# Edits to a minibinder against a STAS/SEC14 domain-containing protein

The target was a STAS/SEC14 domain-containing protein from Dermatophilaceae.

Target sequence: MVTTQIEPGTNVVTIEVGGDLGADEMAACRRTLEEVEAEHGSLRLLARYGDVDLTRIAPRAYLEDLENVPLVRHVERCAIVAHQRWVRAVSELGGRIVPGELRTFDRGETDAARAWLLS

Starting binder: HKTRAERRAEASRRLIEIFGELAVHRGSLQAAGLSPDETDRRVTEATGDRADTMVSLWADIAA

All structures and binding outcomes here came from computational prediction, not measurement.

## Trial 1: Arg8 to Met and Val55 to Glu

Changing the binder's Arg8 to Met and Val55 to Glu was predicted to diminish binding sharply. Arg8 had only grazed target Leu66, while Val55 had rested against target Leu93 and Arg96. The variant could not be placed reliably. A charge beside that leucine may have been costly, but either edit could have been responsible. The starting sequence remained the working design.

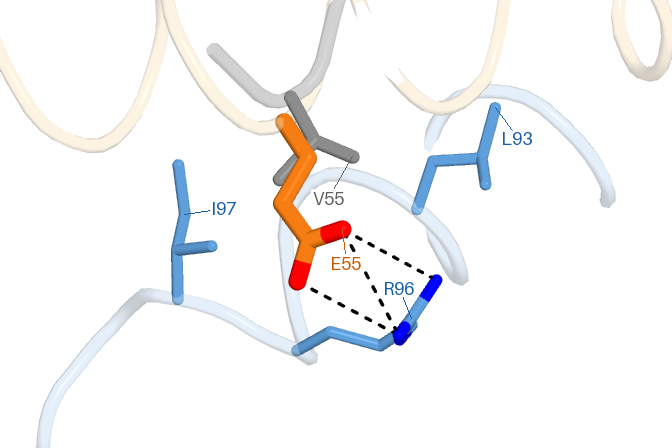
Val55 to Glu near target Leu93, Arg96 and Ile97, with the old side chain gray, the new one orange and target residues blue. The close-ups each come from a single predicted structure, whose polar contacts are dashed; some don't hold up in repeat predictions, and the text doesn't count them.

## Trial 2: Phe19 to Met and Trp58 to Val

Together, Phe19 to Met and Trp58 to Val greatly diminished predicted binding and were dropped. Both aromatic residues had touched target Val90, and Trp58 had also covered target Leu93, Gly94 and Ile97. No dependable complex emerged, perhaps because too much nonpolar contact was gone.

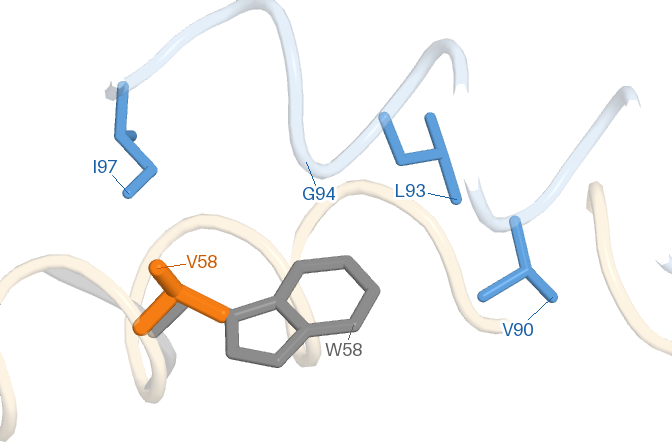
Trp58 to Val, overlaid on the earlier pose, with target Val90, Leu93, Gly94 and Ile97.

## Trial 3: Asp40 to Ser

Asp40 to Ser was predicted to diminish binding severely, so Asp stayed. It had lain against target Gln84 and Arg85 and hydrogen-bonded to the backbone of Arg85 and Trp86. These two begin a target helix, where exposed backbone NH groups favor a carboxylate. Short, neutral serine probably could not substitute, though its position was uncertain.

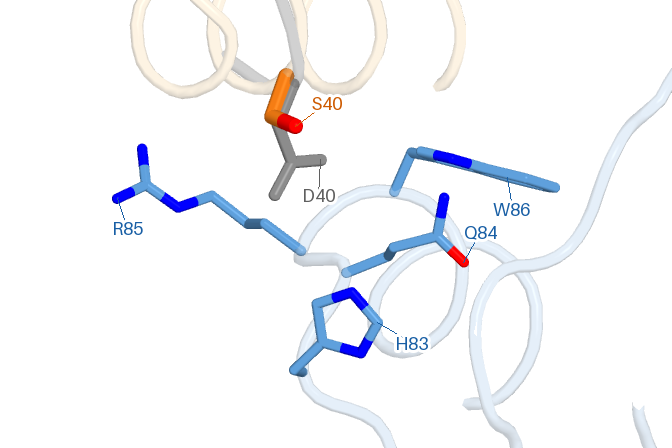
Asp40 to Ser, overlaid on the earlier pose, with target Gln84, Arg85 and Trp86.

## Trial 4: Ala51 to Gln

Predicted binding diminished with Ala51 to Gln, which was discarded. Alanine's methyl group had sat against target Leu93. The variant had no trustworthy arrangement, but a longer, polar side chain plausibly fitted that close contact poorly.

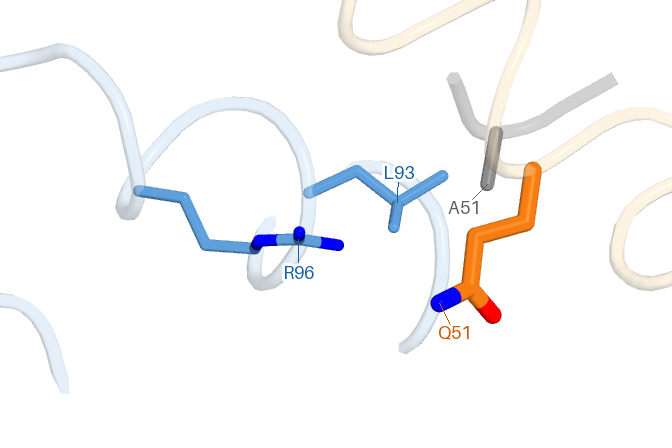
Ala51 to Gln beside target Leu93 and Arg96.

## Trial 5: Trp58 to Val

On its own, Trp58 to Val was predicted to diminish binding greatly, and Trp was retained. Valine presumably could not span the target surface from Val90 to Ile97 as the indole had, and the binder's placement became uncertain. This edit could have accounted for trial 2, leaving the effect of Met19 unknown.

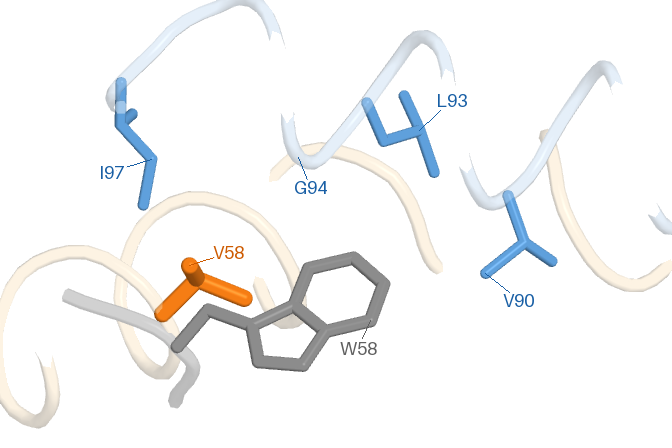
Trp58 to Val with target Val90, Leu93, Gly94 and Ile97.

## Trial 6: Ile16 to Ala and Ala62 to Asp

Pairing Ile16 to Ala with Ala62 to Asp diminished predicted binding, and neither was kept. Ile16 had brushed target Pro59, and Ala62 had made a backbone hydrogen bond to target Arg73. With no reliable complex to inspect, lost nonpolar bulk and added charge were both possible causes.

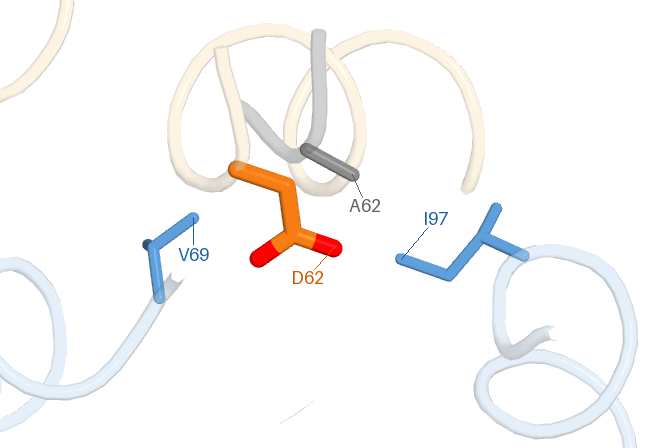
Ala62 to Asp near target Val69 and Ile97.

## Trial 7: Ala51 to Met

Ala51 to Met was predicted to diminish binding steeply and was rejected. Alanine's contact with target Leu93 gave way to an uncertain arrangement. Since nonpolar methionine also fared poorly, size seemed a better explanation than polarity at this position.

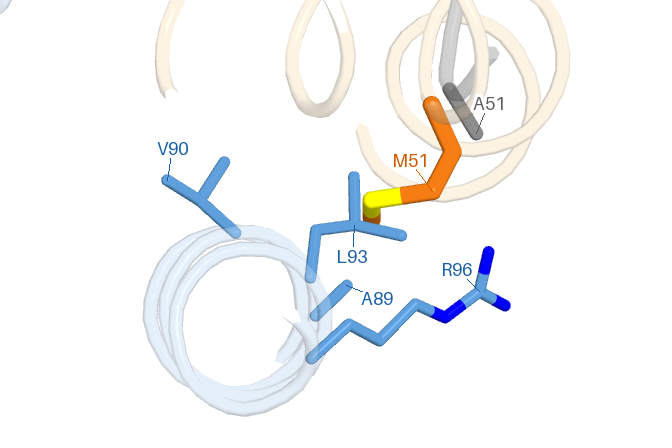
Ala51 to Met, overlaid on the earlier pose, with target Ala89, Val90, Leu93 and Arg96.

## Trial 8: Arg8 to Glu

With Arg8 to Glu, predicted binding diminished sharply, so Arg stayed. Its marginal contact with target Leu66 did not explain so large a loss, and the variant gave no clear binding mode.

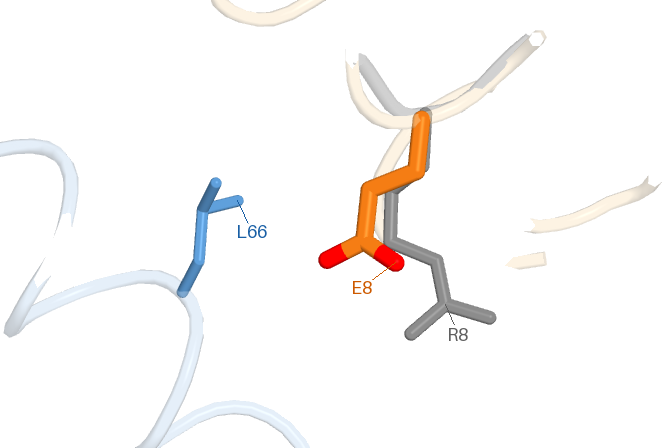
Arg8 to Glu, overlaid on the earlier pose, near target Leu66.

## Trial 9: Ile16 to Leu and Ala62 to Phe

Ile16 to Leu plus Ala62 to Phe left predicted binding about the same. Leu16 met target Tyr62, whereas isoleucine had skimmed Pro59. Phe62 kept the backbone bond to target Arg73 and reached target Val69, Val72 and Ile97. The extra contact brought no net benefit, and the working design was unchanged.

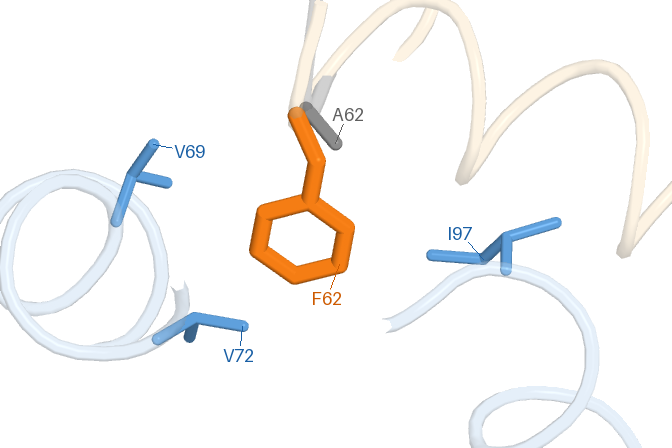
Ala62 to Phe with target Val69, Val72 and Ile97.

## Trial 10: Thr47 to Val

Thr47 to Val was predicted to boost binding greatly and entered the working design. Threonine had scarcely reached target Trp86, Val90 and Leu93, while valine settled against Ala89 and Val90. Swapping a hydroxyl for a methyl preserved the branched shape and probably avoided burying a polar group on a greasy surface. Binder Ile16, Phe19 and Leu22 also gained contacts with target Pro59, Ile57 and Leu54, respectively.

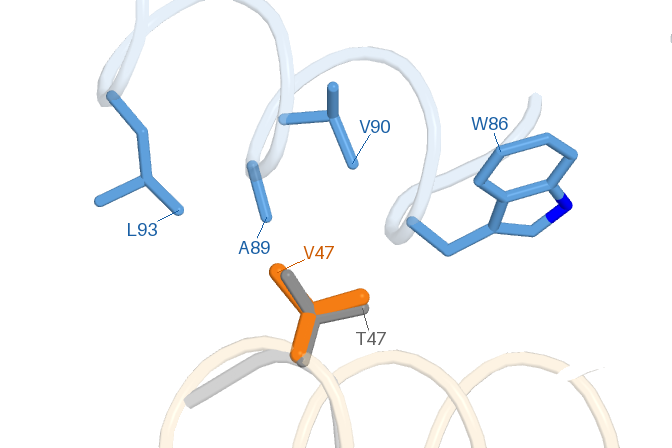
Thr47 to Val among target Trp86, Ala89, Val90 and Leu93.

## Trial 11: Arg4 to Lys

Arg4 to Lys made little difference to predicted binding and was not adopted. Neither side chain held a lasting contact with the target, and the charge was conserved.

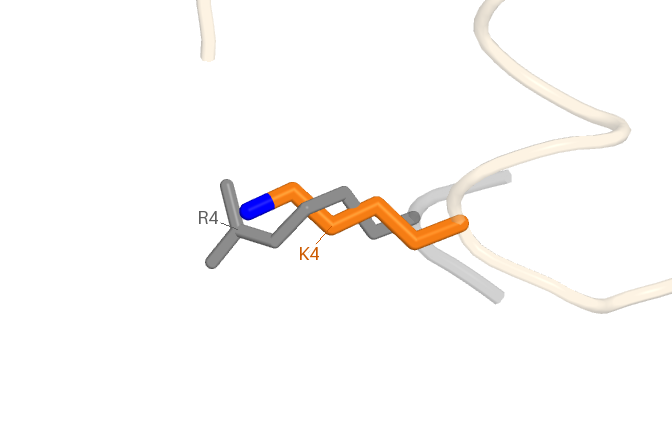
Arg4 to Lys, with no target residue close enough to draw.

## Trial 12: Arg41 to Lys and Val55 to Met

The combination of Arg41 to Lys and Val55 to Met was predicted to diminish binding and was set aside. Position 41 still grazed target Arg85, and Met55 kept valine's target partners, Leu93 and Arg96. Binder Leu22 lost target Leu54, however, suggesting a shift that could not be assigned to either edit.

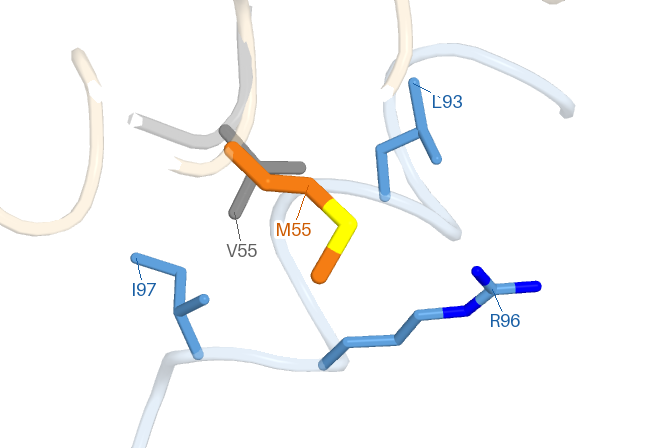
Val55 to Met beside target Leu93, Arg96 and Ile97.

## Trial 13: Phe19 to Leu

Phe19 to Leu strongly diminished predicted binding, so Phe remained. Leucine kept the ring's contacts with target Leu54 and Tyr62 but missed Ile57, while binder Leu22 and Arg26 lost their packing against target Leu54. The larger ring may have helped seat this stretch of the binder's first helix.

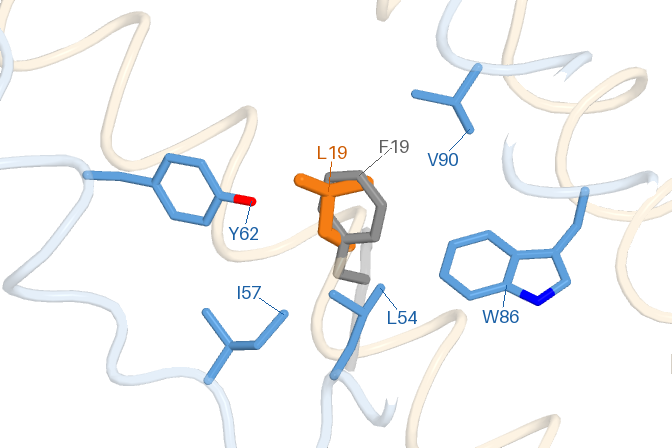
Phe19 to Leu among target Leu54, Ile57, Tyr62, Trp86 and Val90.

## Trial 14: Ala51 to Tyr

Ala51 to Tyr was predicted to diminish binding heavily and was dropped. No convincing complex formed with a ring replacing the methyl beside target Leu93. Like glutamine and methionine, tyrosine probably lacked room.

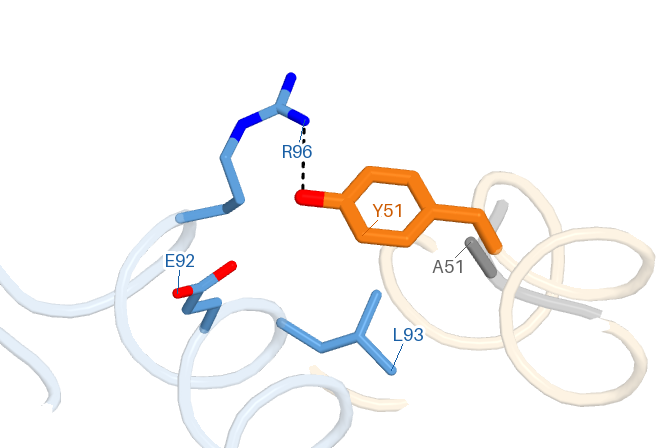
Ala51 to Tyr near target Glu92, Leu93 and Arg96.

## Trial 15: Arg7 to Ile and Arg26 to Gln

Arg7 to Ile with Arg26 to Gln was predicted to boost binding, and both joined the working design. Arg26 had formed a salt bridge with target Asp53. Gln26 instead hydrogen-bonded to Asp53 and the backbone of target Leu54, while still leaning on that leucine. Binder Ile16 gained target Leu63, and binder Phe19 lost target Leu54 and Ile57. Position 7 had no persistent target contact either way. The new hydrogen bonds offered a plausible explanation, but neither edit was tested alone.

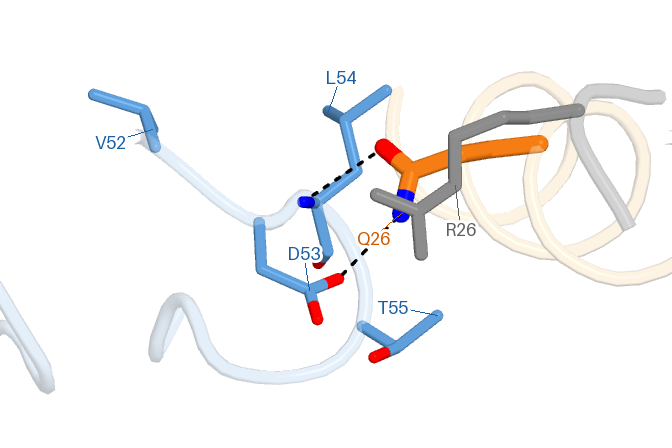
Arg26 to Gln with target Val52, Asp53, Leu54 and Thr55.

## Trial 16: Phe19 to Trp and Arg41 to Lys

Predicted binding held roughly steady with Phe19 to Trp and Arg41 to Lys, and neither was carried forward. Trp19 kept target Tyr62 and Val90 and added Leu54 and Trp86, while Lys41 remained a positive charge beside target Arg85. Binder Leu22 and Ala23 lost target Leu54 and Thr55, respectively, possibly offsetting the gains.

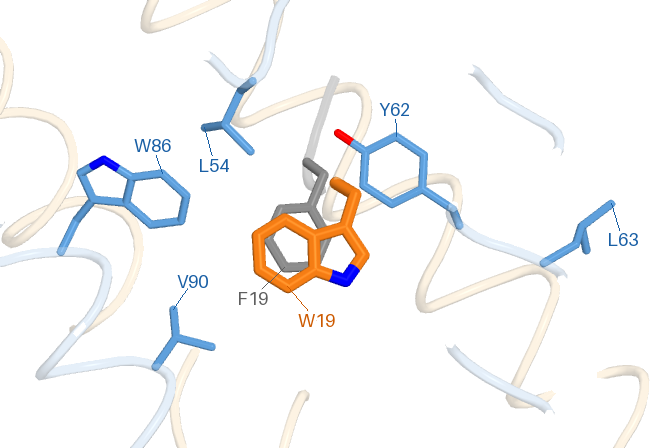
Phe19 to Trp among target Leu54, Tyr62, Trp86 and Val90.

## Trial 17: Glu6 to Gln and Ser12 to Thr

Glu6 to Gln and Ser12 to Thr were predicted to leave binding essentially unchanged and were not kept. Position 6 stayed off the interface. Threonine, a methyl larger than serine, reached target Leu66 without evident benefit.

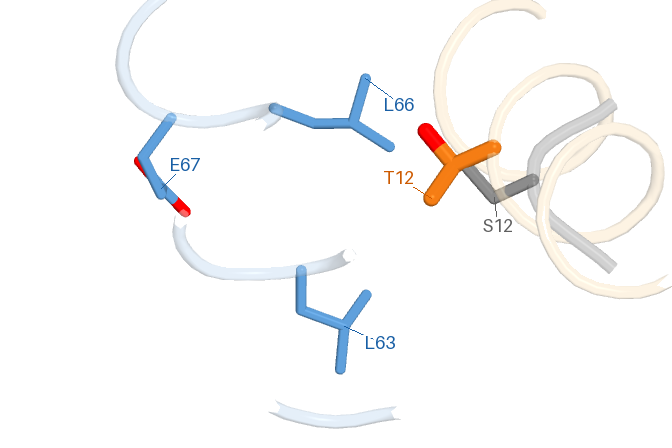
Ser12 to Thr near target Leu63, Leu66 and Glu67.

## Trial 18: Ile16 to Lys and Arg41 to Lys

After Ile16 to Lys and Arg41 to Lys, predicted binding was similar, so the working design stood. Position 16 traded target Leu63 for Tyr62, Lys41 stayed against target Arg85, and binder Phe19 regained target Leu54. Lys41 had now appeared in two neutral pairs, hinting that Met55 was the liability in trial 12.

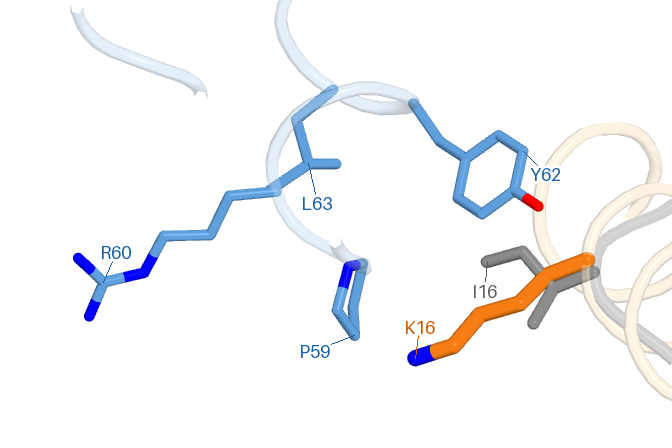
Ile16 to Lys with target Pro59, Arg60, Tyr62 and Leu63.

## The final design and what the predictions favor

The best design combined Arg7 to Ile, Arg26 to Gln and Thr47 to Val, and was predicted to bind far better than the start, with a confidently modelled interface.

Final binder: HKTRAEIRAEASRRLIEIFGELAVHQGSLQAAGLSPDETDRRVTEAVGDRADTMVSLWADIAA

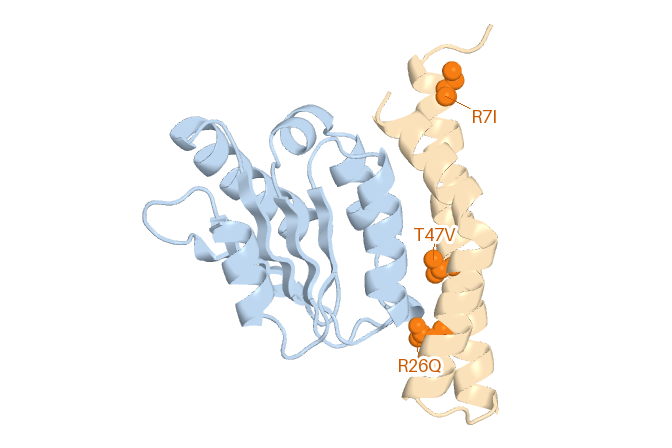
The final complex, with the target pale blue, the binder pale orange and side chains that differ from the start as orange spheres.

Along the target helix running from Arg85 to Ile97, the predictions favor a mostly nonpolar binder face: valine at 47, a small alanine at 51, probably a compact valine at 55, and a broad tryptophan at 58. At that helix's start, they favor binder Asp40 bonding to the backbone. Binder Thr44 also bonded there and Asp37 paired with target Arg85, though neither was varied.

On the binder's first helix, they favor an aromatic residue at 19 against target Tyr62. Gln26 appears to suit target Asp53 and Leu54, although it was only tested alongside binder Ile7.

The binder edits to avoid are added bulk at 51, smaller aliphatic replacements for the rings at 19 and 58, serine at 40, a return to polar threonine at 47, and charge reversal at 8.